# Nanobody recognition of a glutaredoxin domain

The target was a glutaredoxin domain-containing protein from Gammaproteobacteria.

Target sequence: MPLKALALLLFSLVIADYFHLLEPRLTPNNKSVILYSTSWCRYCEQARDFFTRQNIHFIEKDIERDPIARQEYEQYHGQGVPLIVINDTLMQGFQARRFQQLYEK

Starting nanobody: EVQLLESGGGLVQPGGSLRLSCAASGRTSSIVVMAWFRQAPGKERELVSEITRGGITNYADSVKGRFTISRDNSKNTLYLQMNSLKPEDTAVYYCNAHAELDWYLRIYWGQGTLVTVSS

In silico complex, binder last:
């Protein structure tokens, strides 16, 4: 394989990773997903984008604008945003691998 | 941990000015956004203005041109200069901070400072 072809192959793999083309597809299920968020939250954006790409239905609740959402968040002893609730399991923050483990469990 | 302490609220006549301060203490190096929110009696809390660590600002339409948010990083203090005050600006003003951790933002609130604009 010539050096130019190897470089193009490696670049293509970087592009595929950037566009999430190698992201595993999660198994569909009926679990409830609630996303507690604020208006300024880059990790909430990452969670939302992931749920959308995976066709995961979720309910988003803004804890700074919605007093009921804030009360729920405090009852869960939230430490920050996002706080993700999968049925009765709490996930503080968003990491795609950790979400997959909890969602497919 | 981060603590936020507001000051500078009070009673002022319409057309007057006030400057609010919010002193941040504790682990302030992780703060990425600071903001002022306000809550008028019987209303939901609303964003007034925000400023990123890099100095990018945003304002609610109702305060644009009258309010100025600023941040003194050497003193870890957030300011809100409020000019041309109107009775509808009457509210408790809250300082807010988002501190970045590895995979989430921790949220801190001050206790609030009351601003009353009345003749």
């Amino acid at each position: 394989m010539p050096l130019k072809a190897l470089a193009l192959l490696l670049f293509s793999l970087v592009i595929a990773d950037y566009f999430h083309l190698l992201e595993p597809r999660l198994t569909p299920n009926n679990k409830s997903v609630i996303l507690y968020s604020t208006s300024w939250c880059r990790y909430c954006e990452q969670a939302r984008d992931f749920f959308t790409r995976q066709n995961i239905h979720f309910i988003e609740k803004d804890i700074e604008r919605d007093p009921i959402a804030r009360q729920e968040y405090e009852q869960y002893h939230g430490q920050g945003v996002p706080l993700i609730v999968i049925n009765d399991t709490l996930m503080q923050g968003f990491q795609a691998r950790r979400f997959q483990q909890l969602y497919e469990k | 941990e981060v603590q936020l302490l507001e000051s500078g609220g009070g009673l002022v006549q319409p057309g007057g000015s006030l400057r609010l301060s919010c002193a941040a203490s504790g682990r302030t190096s992780s703060i990425v956004v600071m903001a002022w929110f306000r809550q008028a009696p019987g209303k939901e809390r609303e964003l007034v203005s925000e400023i990123t660590r890099g100095g990018i600002t945003n304002y609610a339409d109702s305060v644009k041109g009258r309010f100025t948010i600023s941040r003194d990083n050497s003193k870890n203090t957030l300011y809100l200069q409020m000019n041309s005050l109107k009775p509808e600006d009457t509210a408790v003003y809250y300082c807010n901070a988002h501190a970045e951790l590895d995979w989430y933002l921790r949220i801190y609130w001050g206790q609030g400072t009351l601003v009353t604009v009345s003749s």

The site comprised target loops bearing Trp40, Glu64, Gln79 to Pro82 and Gly93 to Gln95, together with helical residues including Arg42 and Tyr43. Numbering is sequential along each chain and follows no antibody scheme.

All structures and binding effects came from computation, not experiment. Each step mutated the baseline, the best nanobody so far.

## Step 1: L101Y and W103F

In the binder's CDR3 loop, Leu101 made a backbone hydrogen bond to target Tyr43, while Trp103 lay against target Gly93 and Gln95 and paired backbones with Phe94. Judged against the starting design, the mutations improved predicted binding and were carried forward. The hydrogen bonds survived and packing on Gly93 disappeared, so the contacts did not explain the gain.

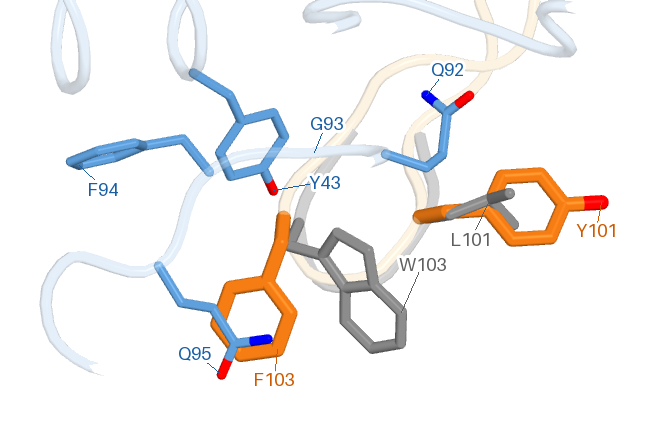
L101Y and W103F are shown with old side chains gray, new ones orange, and target residues, including Tyr43, Phe94 and Gln95, blue. Each close-up shows one of several predicted models, with close polar atoms joined by dashes; the text counts only contacts that most of the models share.

## Step 2: Y104R

Binder Tyr104 rested on target Gly80 and Gln92. With arginine there, the hold was predicted to loosen, and tyrosine stayed. Arginine bonded to the backbone of target Gln79, but hydrogen bonds to target Thr38 and Tyr43 vanished elsewhere, perhaps outweighing that gain.

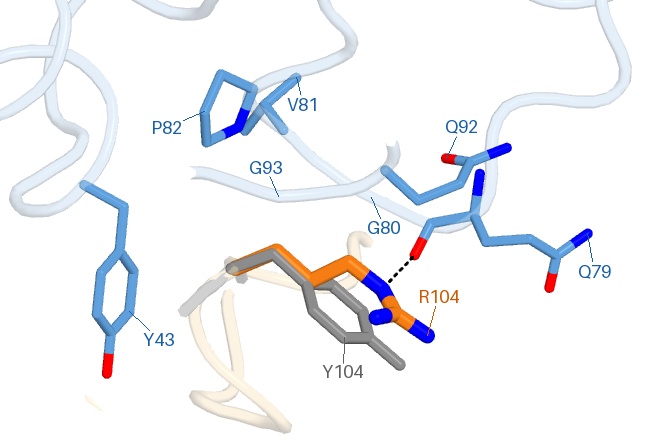
Y104R is shown beside target Gln79, Gly80 and Gln92.

## Step 3: H98A and L105A

Binder His98 hydrogen-bonded to target Thr38 and Glu64; Leu105 touched target Cys41 and Tyr43 and paired backbones with Val81. The double alanine variant was modelled as far tighter and became the baseline.

Both alanines met target Trp40, the Val81 bond persisted, and binder Ile107 gained a backbone bond to target Gln79 and contact with Gly80. Smaller side chains may have let the loop settle closer, although neither mutation was tested alone.

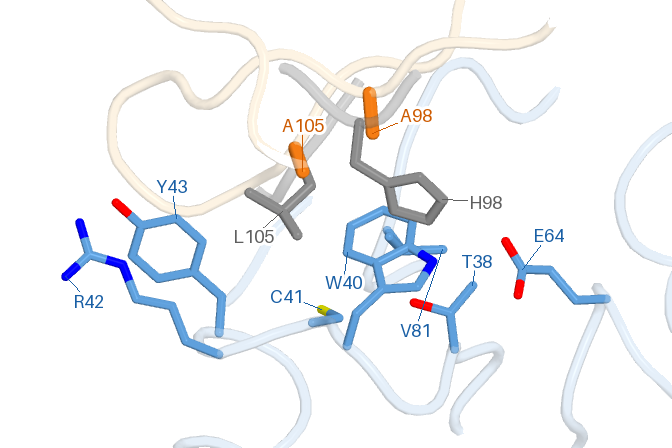
H98A and L105A are shown with target Thr38, Trp40, Glu64 and Val81.

## Step 4: I107N

Besides its backbone bond, binder Ile107 leaned on target Gly80 and Val81. Computed binding after I107N was far weaker, and the mutation was discarded. The nanobody shifted, with asparagine touching target Trp40 while binder Val32 and Val33 left it. A nonpolar side chain here probably helped seat the loop.

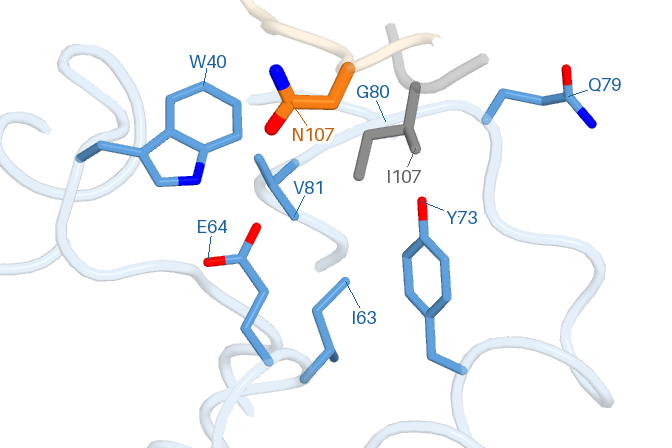
I107N is shown among target Trp40, Gln79, Gly80 and Val81.

## Step 5: Y104R

Y104R recurred on the newer baseline, where the tyrosine still touched target Gly80 and Gln92. It diminished predicted binding and was dropped. Arginine again bonded to target Gln79, while binder Tyr101 and Ile107 lost their backbone bonds, suggesting that it disturbed the surrounding loop.

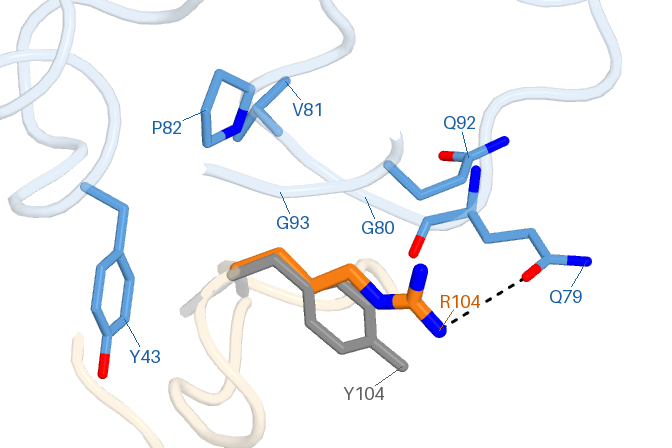
Y104R is shown with target Tyr43, Gln79 and Gln92.

## Step 6: Y101R and A105K

Binder Tyr101 bonded through its backbone to target Tyr43, and Ala105 sat against target Trp40. With both replaced, the hold was expected to loosen greatly, so neither change was kept. Arginine only grazed Tyr43, and lysine lost Trp40 while retaining the Val81 bond. Added positive charge near target Arg42 may have contributed.

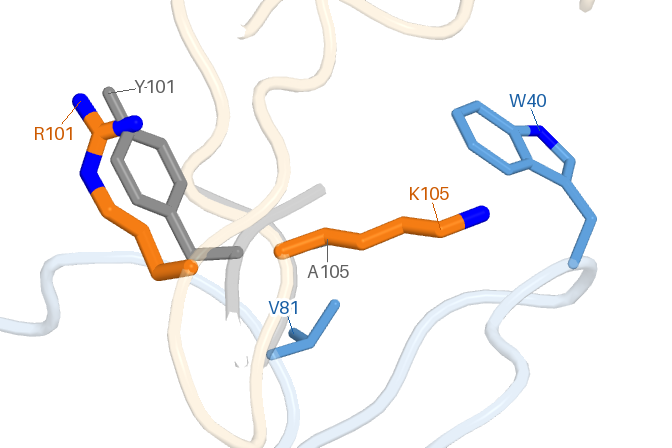
Y101R and A105K are shown with target Trp40 and Val81.

## Step 7: A105V

This mutation enlarged the binder alanine beside target Trp40 and Val81. The model rated it looser than the baseline, which stood. Valine added contact with target Tyr43, but binder Val32 lost Trp40. Branching next to the backbone may have fitted poorly.

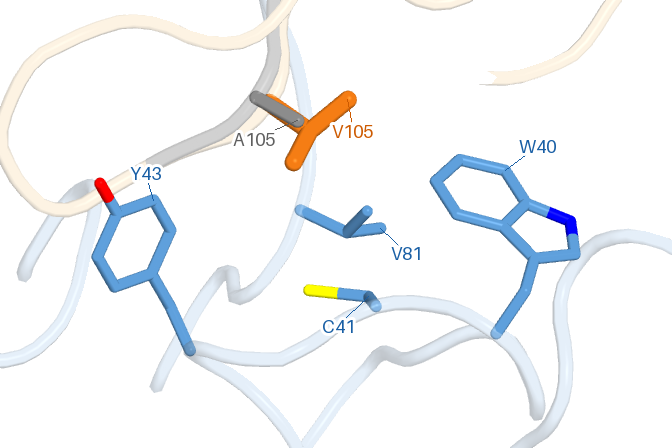
A105V is shown among target Trp40, Cys41, Tyr43 and Val81.

## Step 8: F103H

Binder Phe103 paired backbones with target Phe94 and lay against Gln95. Predicted binding after F103H was about the same, and phenylalanine remained. Histidine reproduced these contacts, suggesting that a more polar ring could serve.

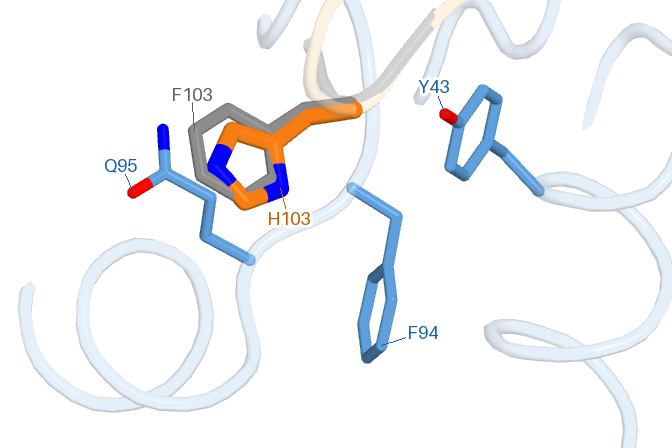
F103H is shown beside target Phe94 and Gln95.

## Step 9: E100Q

Binder Glu100 formed a salt bridge with target Arg42 and touched Tyr43. Relative to the baseline, E100Q greatly diminished predicted binding and was rejected. No reliable arrangement of the complex emerged. Glutamine has nearly glutamate's shape without its charge, so the salt bridge was probably central to recognition.

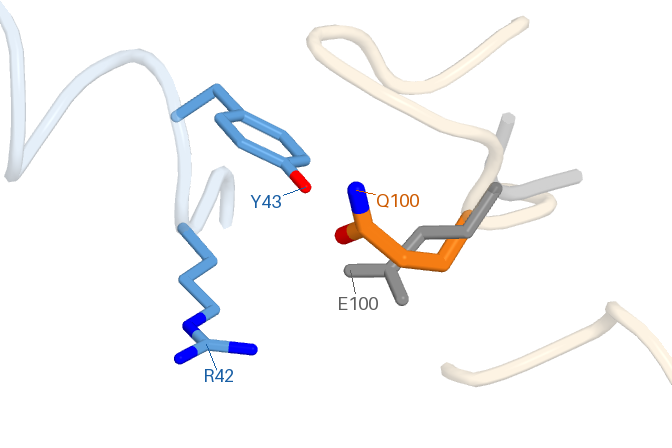
E100Q is shown with target Arg42 and Tyr43.

## Step 10: V32I

Val32, in the binder's CDR1, rested on target Trp40. With isoleucine present, the hold was predicted to tighten, and V32I entered the baseline. The partner was unchanged, but the extra carbon may have covered the indole ring more fully.

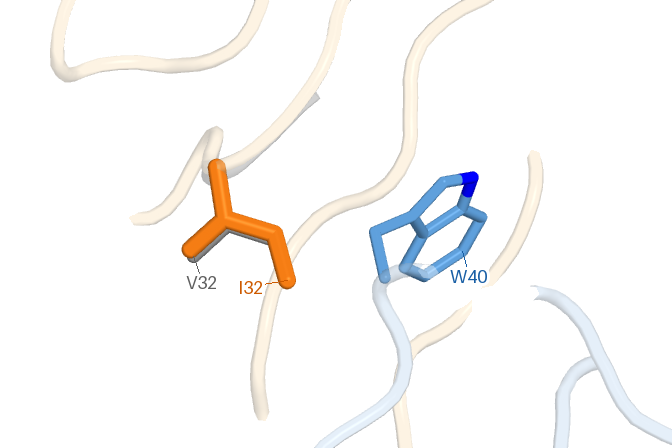
V32I is shown beside target Trp40.

## Step 11: F103Y and A105G

Binder Phe103 and Ala105 paired backbones with target Phe94 and Val81, respectively. The variant was computed to be far looser and was set aside. It could not be placed on the target with confidence. Glycine may have cost packing on target Trp40 and loop rigidity, though tyrosine's share was unresolved.

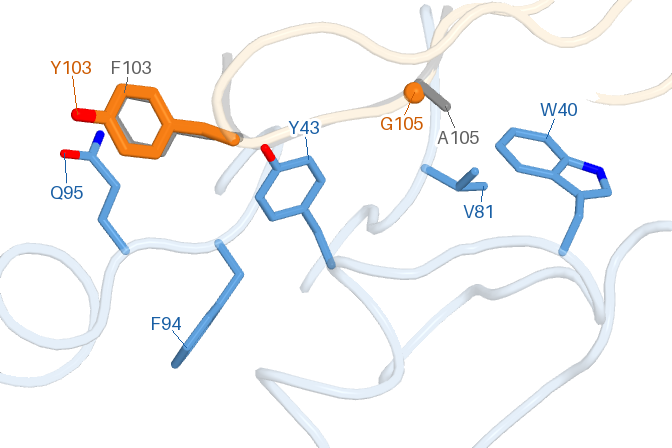
F103Y and A105G are shown with target Trp40, Val81 and Phe94.

## Step 12: Y101W and A105V

Binder Tyr101 engaged target Tyr43, and Ala105 touched target Trp40. Modelled binding after enlarging both was weaker, leaving the baseline unchanged. Their backbone bonds persisted and valine reached target Cys41 and Tyr43, but binder Glu100 lost its Tyr43 packing. Valine, already unfavorable alone, could have accounted for the result.

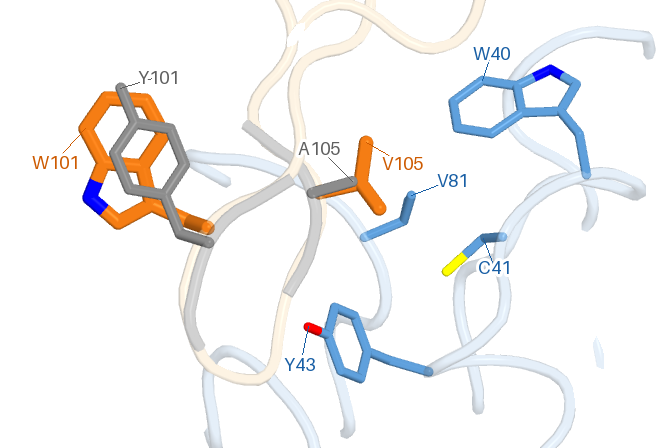
Y101W and A105V are shown with target Trp40, Cys41 and Tyr43.

## Step 13: D102N

Binder Asp102 only brushed target Tyr43. Against the baseline, D102N conferred essentially no predicted change and was not adopted. Asparagine was equally peripheral, so this charge apparently mattered little.

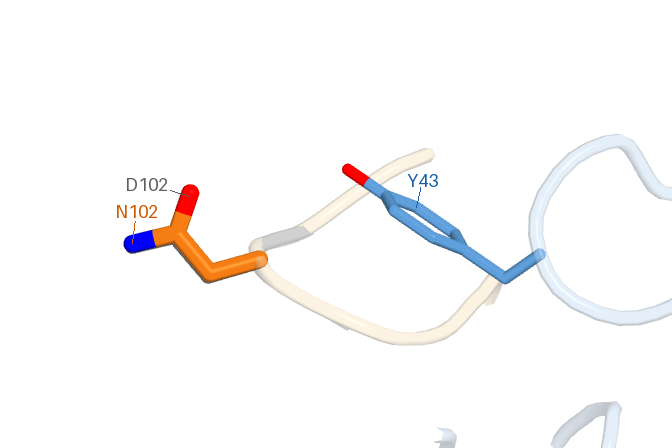
D102N is shown near target Tyr43.

## Step 14: D102N and F103G

D102N returned alongside removal of the binder's Phe103 ring, which lay on target Gln95. With both present, the hold was expected to loosen, and the pair was dropped. Asparagine remained marginal; glycine kept the backbone bond to target Phe94 but lost the packing. Since D102N alone was neutral, the missing ring was the likelier cause.

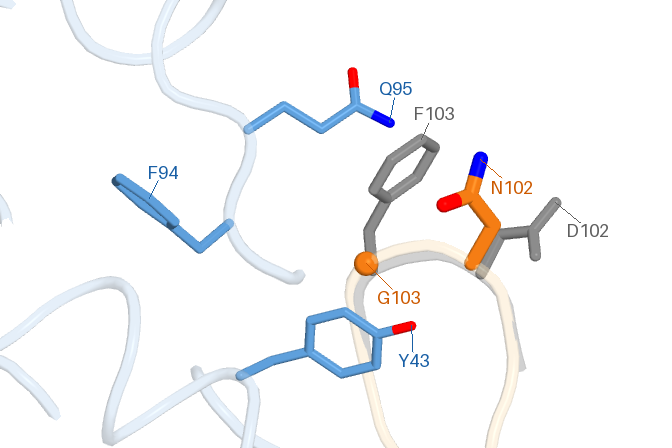
D102N and F103G are shown with target Tyr43, Phe94 and Gln95.

## Step 15: E100G and F103Y

Binder Glu100 paired with target Arg42, while Phe103 contacted target Phe94 and Gln95. The prediction was far looser than the baseline, which was retained. Tyrosine preserved phenylalanine's contacts, whereas glycine made no lasting ones. The lost salt bridge was a plausible cause, as with E100Q, although F103Y was never isolated.

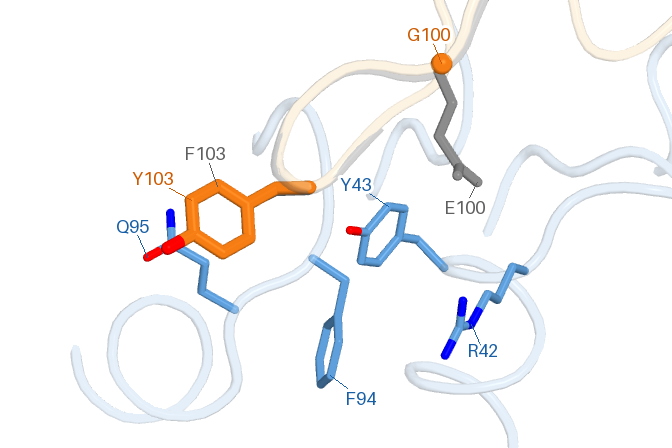
E100G and F103Y are shown with target Arg42, Tyr43 and Gln95.

## Step 16: A98F

Binder Ala98 nestled against target Trp40. Predicted binding after A98F was far weaker, so alanine stayed. Phenylalanine touched target Thr38 and Trp40, but binder Ile107 lost target Gly80. Bulk here probably crowded the loop, consistent with the earlier gain when histidine was among the residues trimmed.

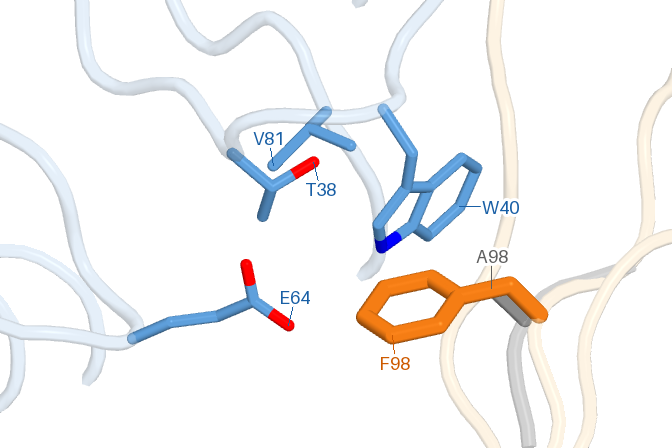
A98F is shown among target Thr38, Trp40 and Glu64.

## Step 17: E50R and D102S

Glu50, in the binder's CDR2, lay near the similarly charged target Glu64, and binder Asp102 skimmed target Tyr43. Compared with the baseline, the mutations diminished computed binding and were discarded. Arginine formed a salt bridge with Glu64 and touched target Trp40, while serine stayed peripheral. These seemingly favorable contacts left the loss unexplained.

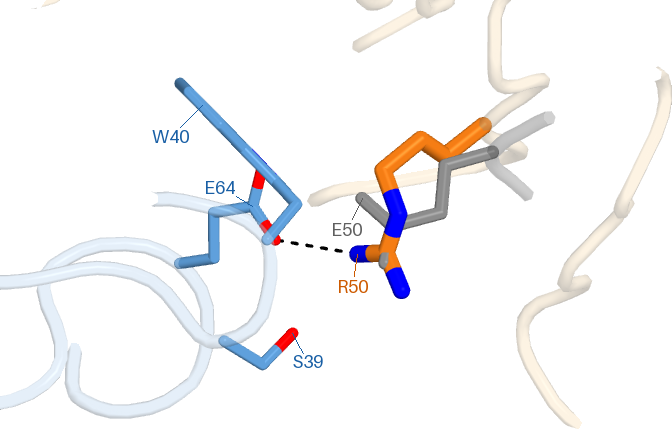
E50R is shown with target Ser39, Trp40 and Glu64.

## Step 18: Y104W and A105E

Binder Tyr104 touched target Gly80, and Ala105 met target Trp40 and Val81. With both mutated, the hold was predicted to stay about level, and the baseline stood. Tryptophan added target Gln79 and Gln92; glutamate reached target Cys41 and Tyr43 and hydrogen-bonded to the Arg42 backbone. The cost of stripping water from a carboxylate may have offset these gains.

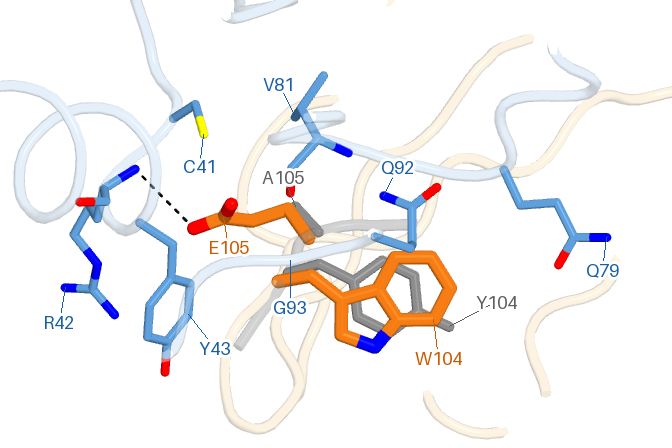
Y104W and A105E are shown with target Arg42, Tyr43, Gln79 and Gln92.

## Step 19: D102S and I107R

Binder Asp102 hardly met target Tyr43, whereas Ile107 paired backbones with target Gln79 and rested on Gly80. The variant was modelled as far looser and was not kept.

Serine's backbone bonded to Tyr43, and arginine found target Trp40 and a salt bridge with Glu64. However, the nanobody shifted, and its Ile32 and Val33 left Trp40. The resemblance to I107N suggested that losing isoleucine was responsible.

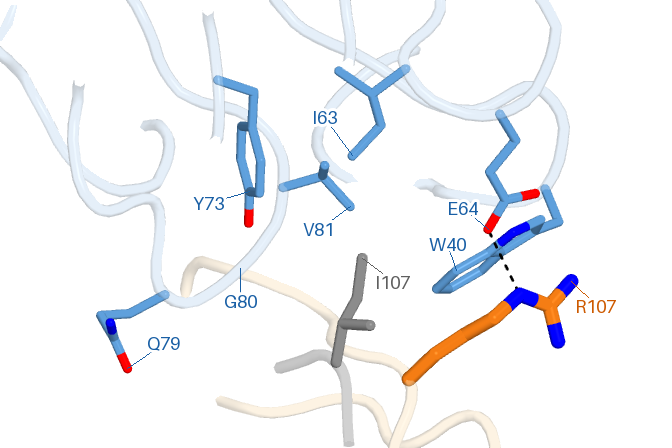
I107R is shown among target Trp40, Glu64, Gln79 and Gly80.

## The final design: V32I, H98A, L101Y, W103F and L105A

The best design, reached at step 10, was predicted to bind far better than the start, with a confidently modelled interface.

Final sequence: EVQLLESGGGLVQPGGSLRLSCAASGRTSSIIVMAWFRQAPGKERELVSEITRGGITNYADSVKGRFTISRDNSKNTLYLQMNSLKPEDTAVYYCNAAAEYDFYARIYWGQGTLVTVSS

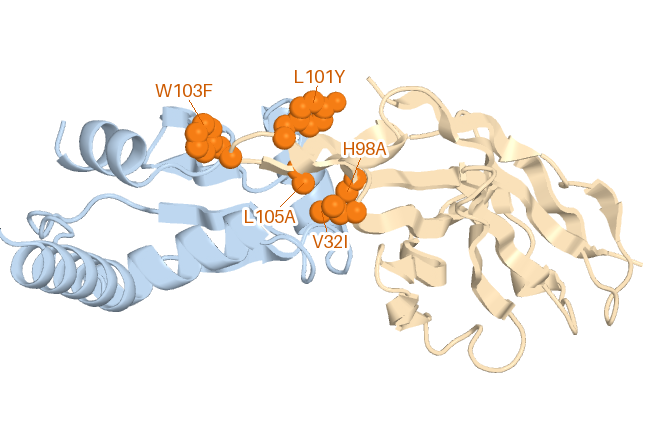
The final complex is shown with the target pale blue, the binder pale orange, and side chains differing from the start as orange spheres.

The predictions favored a nonpolar cluster around target Trp40, built from binder Ile32, Val33, Ala98 and Ala105, and an acidic Glu100 facing target Arg42. Binder residues 103, 105 and 107 paired backbones with target Phe94, Val81 and Gln79. Supporting them, the favored side chains were phenylalanine or histidine at 103, an aromatic ring at 104 and isoleucine at 107. Binder position 102 tolerated losing its charge, and Tyr101 was never assessed alone.

The predictions disfavored neutralizing binder position 100, bulk at 98, arginine at 104, valine at 105 and polar residues at 107. Lysine and glycine at 105 fared badly in pairs, although glutamate was tolerated alongside Trp104. New salt bridges to target Glu64 came with no net predicted benefit; preserving the Trp40 cluster and the backbone pairing appeared to matter more.